# Sequence edits in a nanobody against restriction endonuclease subunit S

Target, bacterial restriction endonuclease subunit S: MGEVATVSSGGTPNRAIASYWNGSIPWVSTGLINFNFINKVDEYITEEGLDNSSAKLFSQGTLLIAMYGQGKTRGKVAMLNIEATTNQACGAITTNKNILNPLFAFQNLTKRYDEIRDLSNQGGQENLSAGIIKGIEINFPKIPEQQKIASFLSLIDERITTQNKII

Starting nanobody, numbered sequentially along the chain: QVQLVESGGGLVQAGGSLRLSCAASRSISRDTVYGWYRQAPGKQRELVADIFSNGNTDYADSVKGRFTIARDNAKNTAYLQMNSLKPEDTAVYYCNADDLSNPKFNLWGQGTQVTVSS

All structures and binding effects described here were predicted by computation, and none was measured in a laboratory.

## D50G

The bottom line on D50G was poorer predicted binding. In the parent, here the starting design, CDR2 residue D50 only grazed the target's Q70–T73 loop, yet the variant could not be placed reliably on the target. Glycine may have left a gap or loosened CDR2.

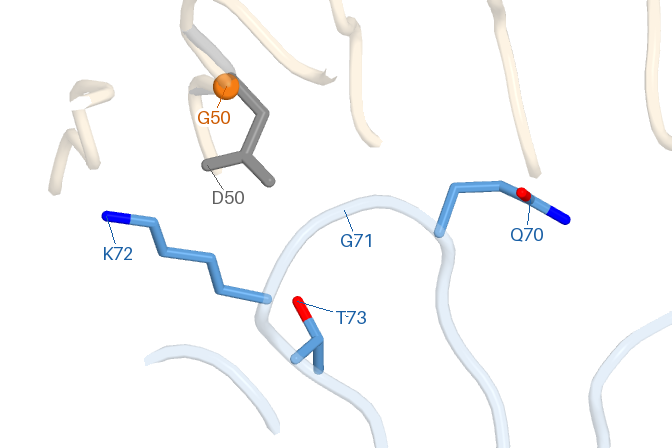
D50G overlaid on the parent's pose near target Q70–T73, with the old side chain gray, the new residue orange and target residues blue. Throughout, dashed lines are the polar contacts of just the one model drawn; the discussion ignores those that don't recur across predictions.

## D31F and Y59N

The predicted effect of D31F with Y59N on affinity was detrimental. In the parent, D31 in CDR1 formed a salt bridge with target R15, and the backbone of Y59 in CDR2 hydrogen-bonded to target K72. The variant had no dependable binding geometry. Phenylalanine cannot form that salt bridge, although neither edit was tested alone.

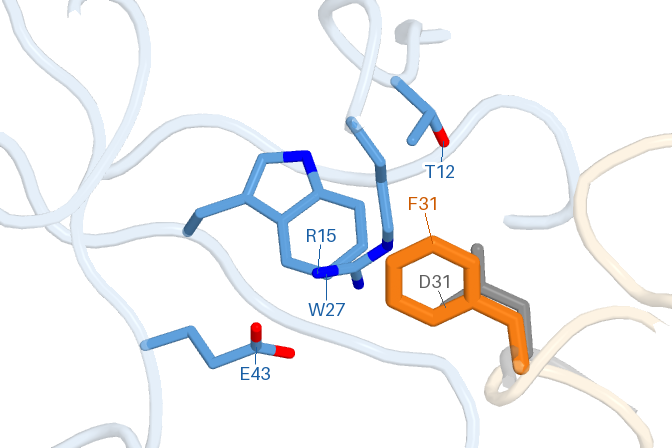
D31F overlaid on the parent's pose near target R15, W27 and E43.

## D98E

D98E likely made the nanobody a tighter binder than the parent. In CDR3, D98 had rested against target Q70 and hydrogen-bonded to its backbone. E98 kept these contacts and also reached target G69, while binder N106 gained a hydrogen bond to Q70. The extra methylene apparently improved the fit against this loop, and the variant became the parent.

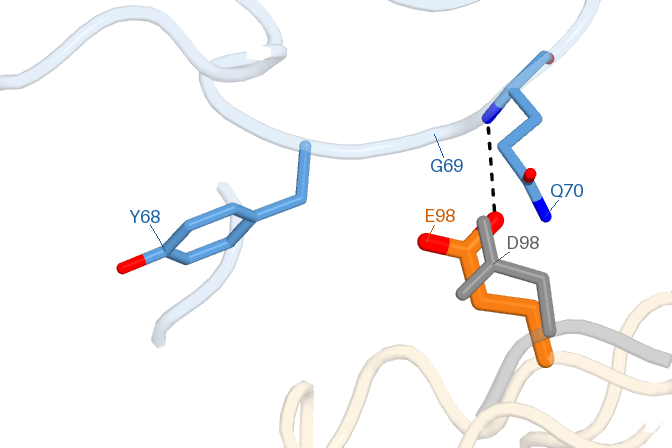
D98E beside target Y68, G69 and Q70.

## D31R, Y59W and N102H

With D31R, Y59W and N102H engineered in, the nanobody was predicted to be a far looser partner. No reliable complex emerged. The parent's D31 lay near the like-charged target E43 but paired with target R15, so arginine may have turned that pairing into repulsion. Binder Y59 had bonded to target K72 through its backbone, and N102 in CDR3 had only brushed target Q88. Each edit's share remained unresolved.

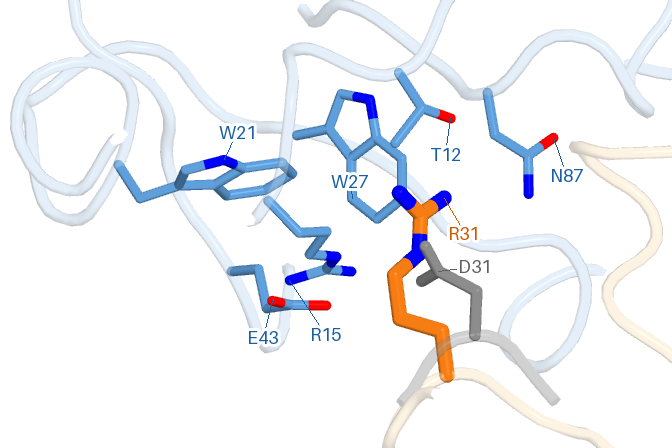
D31R overlaid on the parent's pose near target R15, W27 and E43.

## D58N and E98V

The binder with D58N and E98V was expected to bind far less avidly than the parent. D58 in CDR2 had lain against target K72 and formed a salt bridge with target K76, while binder E98 had bonded to the backbone of target Q70. Asparagine lacks the charge and valine the hydrogen-bonding side chain, so either could explain why the variant found no settled position.

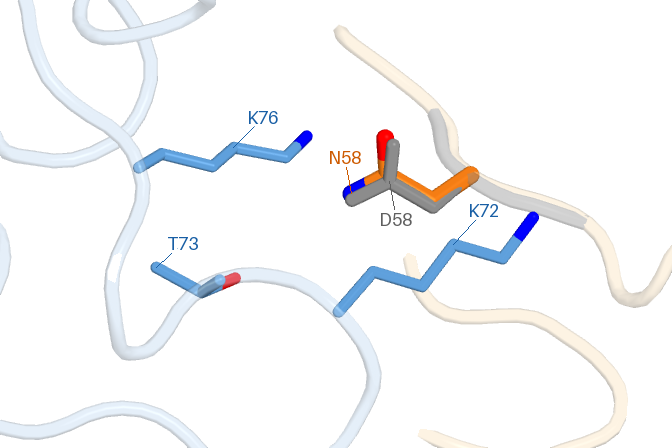
D58N overlaid on the parent's pose near target K72, T73 and K76.

## F52A, D58K and Y59K

For F52A, D58K and Y59K together, the computed result was much poorer binding. F52 in CDR2 had covered target G31 and T73, which alanine would struggle to reach. The new lysines removed the salt bridge to target K76 and added positive charge near target K72. Lost packing and repulsion were both plausible, but no trustworthy structure was obtained.

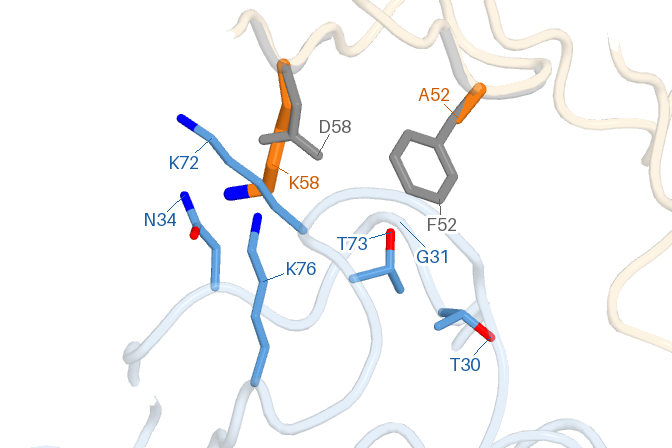
D58K and F52A overlaid on the parent's pose near target G31, K72, T73 and K76.

## D31E, D50E and S101N

The modelled effect of D31E, D50E and S101N on affinity was beneficial. Binder E31 kept the salt bridge to target R15 and no longer lay close to target E43. Where binder D50 had scarcely reached the target, E50 met G71 and hydrogen-bonded to T73 and the K72 backbone. In CDR3, N101 retained serine's backbone bond to target Q88 and added hydrogen bonds to target T12 and N87. Longer reach may have helped at any of these positions, and all three edits were carried forward.

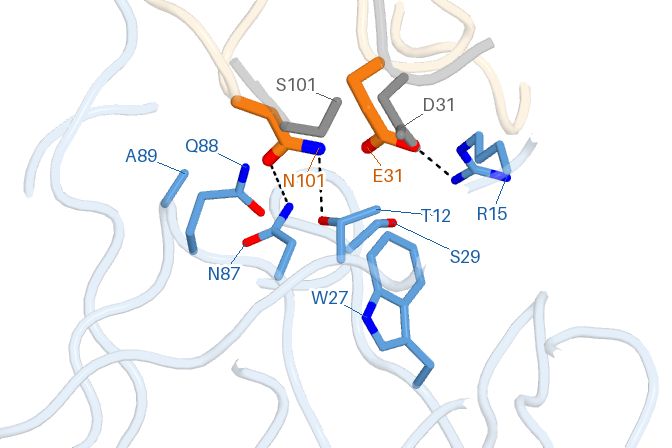
S101N and D31E beside target T12, R15, N87 and Q88.

## V33E

V33E was predicted to make the nanobody a far looser binder than the parent. V33 in CDR1 had no persistent target contact, and the variant could not be positioned with confidence, so contacts did not explain the loss.

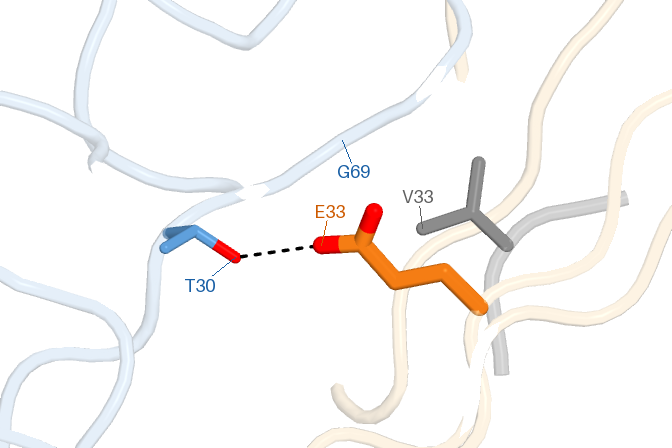
V33E near target T30 and G69.

## R30N, E50D and N54M

Introducing R30N, E50D and N54M gave the target a far looser predicted partner. In CDR1, N30 still touched target R15 but lost arginine's salt bridge to target E43. The shorter binder D50 gave up the hydrogen bonds to target K72 and T73. In CDR2, M54 exchanged asparagine's hydrogen bond to target D42 for packing against D42 and E43, and framework L47 lost contact with target K72. The lost polar interactions probably mattered, though none was isolated.

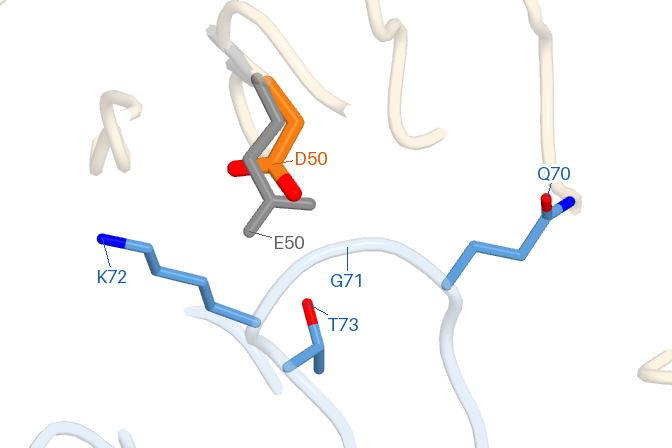
E50D beside target Q70, G71, K72 and T73.

## E50Q

The binder with E50Q was expected to bind about as avidly as the parent. Glutamine preserved the hydrogen bonds to target T73 and the K72 backbone and added one to the Q70 backbone, while binder N96 lost its bond to Q70. This suggested that length and hydrogen bonding mattered more than charge here. The parent kept E50.

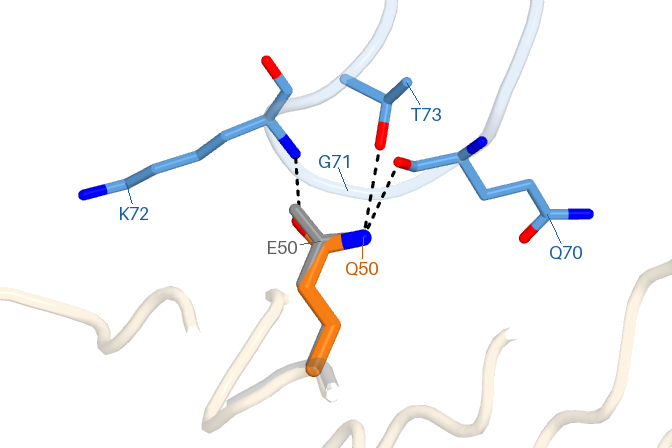
E50Q beside target Q70, G71, K72 and T73.

## F52K and N101S

The net prediction for F52K with N101S was improved binding. Binder K52 lay against target G31 and T73, as phenylalanine had, and added a hydrogen bond to T73, despite the nearby positive charge of target K76. Binder S101 lost asparagine's hydrogen bonds and only skimmed the target.

Elsewhere, binder E31 traded its salt bridge with target R15 for a hydrogen bond to target N87, and binder R30 shifted its packing from R15 to target E43. Binder E50 gained a bond to the T73 backbone, and binder N54 lost its bond to target D42. The gain could not be assigned to either edit, and both entered the parent.

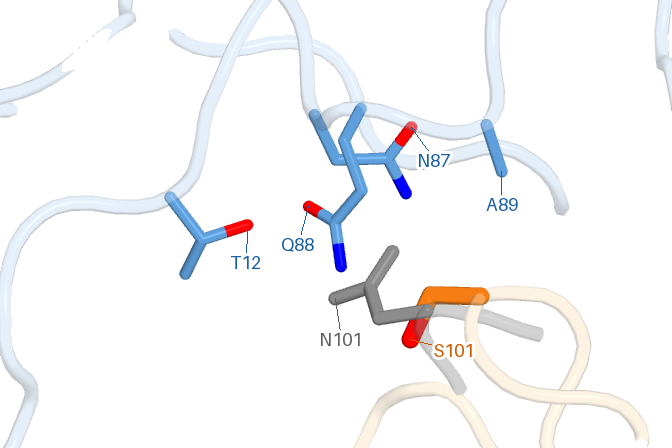
N101S beside target T12, N87, Q88 and A89.

## V33E in the K52, S101 parent

In this parent, the computed effect of V33E on affinity was detrimental. Unlike valine, E33 hydrogen-bonded to target T73, but binder K52 lost its own bond to that residue. Binder E31 also switched from target N87 back to R15. Together with the earlier V33E variant, this suggested that a charged side chain at position 33 disturbed its surroundings, and valine was retained.

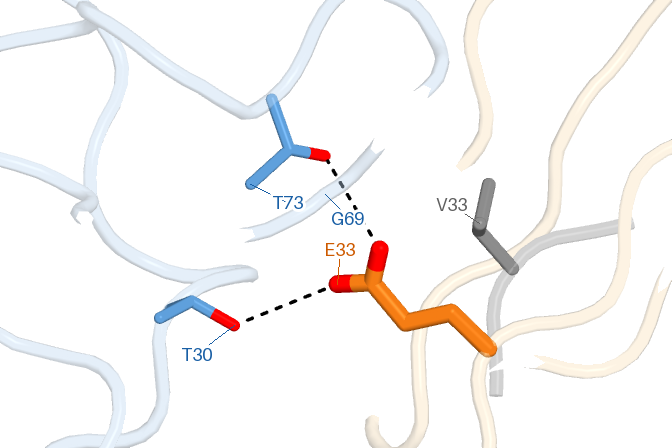
V33E near target T30, G69 and T73.

## Y34M

Y34M likely yielded a tighter binder than the parent. Neither tyrosine nor methionine at this CDR1 position touched the target consistently, and binder E50 lost its hydrogen bonds to target T73. The contacts therefore did not account for the gain. The edit was carried forward.

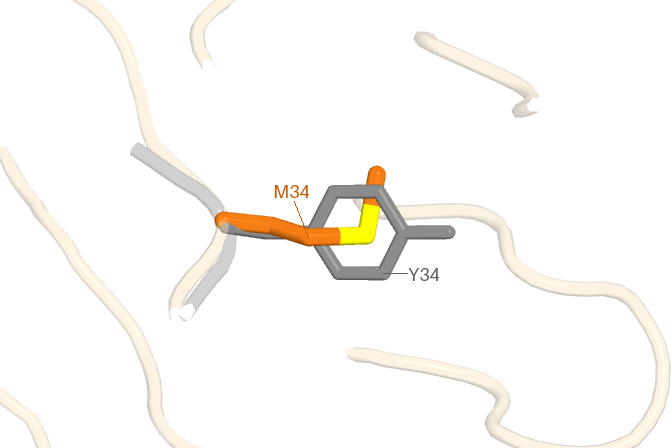
Y34M, with no target residue close enough to be drawn.

## E98D

With E98D built in, the nanobody was modelled as a looser partner. Aspartate kept the hydrogen bond to the backbone of target Q70 but lost glutamate's packing against G69 and Q70, and binder L47 lost contact with target G71. This mirrored D98E and again pointed to side-chain length, so E98 stayed.

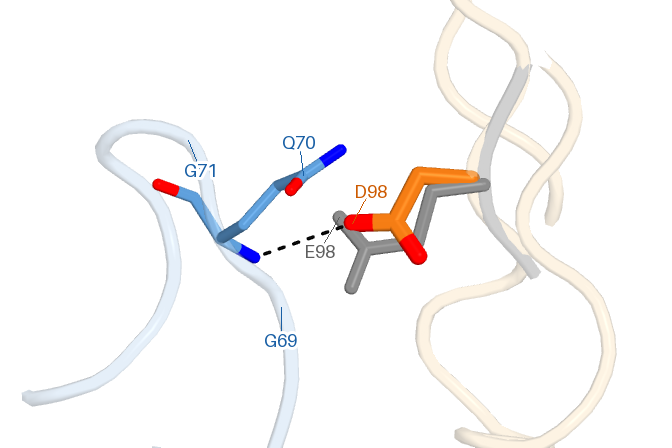
E98D beside target G69, Q70 and G71.

## S101W

The binder with S101W was expected to bind far less avidly than the parent. In this parent, the S101 backbone hydrogen-bonded to target Q88, whereas the variant gave no convincing complex. The indole was probably too bulky for a site that had accommodated serine and asparagine.

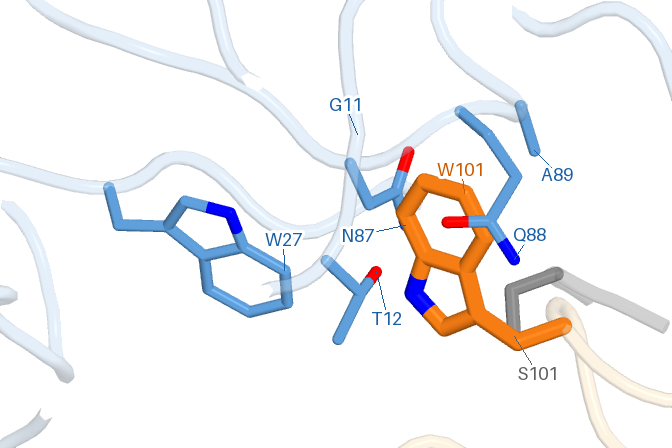
S101W overlaid on the parent's pose near target T12, W27, N87 and Q88.

## The final design and the target's preferences

The best design carried D31E, Y34M, D50E, F52K and D98E, and was predicted to bind far better than the start, with a confidently modelled interface.

Final sequence: QVQLVESGGGLVQAGGSLRLSCAASRSISRETVMGWYRQAPGKQRELVAEIKSNGNTDYADSVKGRFTIARDNAKNTAYLQMNSLKPEDTAVYYCNAEDLSNPKFNLWGQGTQVTVSS

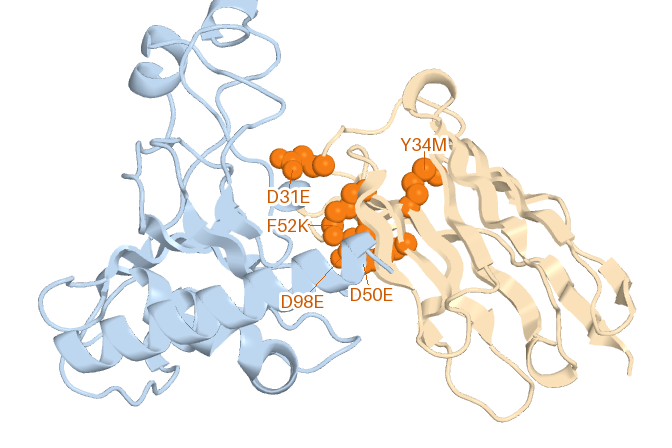
The whole final complex, with the target pale blue, the binder pale orange and side chains that differ from the start as orange spheres.

The predictions favored a binder that surrounded the target's Y68–T73 loop with polar side chains long enough to reach its backbone. The clearest case was glutamate over aspartate at binder position 98, while glutamate and glutamine served about equally at 50. Framework Y37 and L47 and CDR3 residues N96, L100, P103 and N106 also contacted this loop, but were never varied.

Around that core, the favored binder had an acid at 58 to pair with target K76, a lysine at 52 that both packed and hydrogen-bonded, an acid at 31 near target R15 and N87, and a small polar residue at 101 beside target Q88. Most of these preferences rested on combined edits. Methionine was favored over tyrosine at binder position 34 without any steady target contact.

The predictions disfavored glycine at binder position 50, glutamate at 33 and tryptophan at 101, as well as every combination that removed the acid at 31 or 58.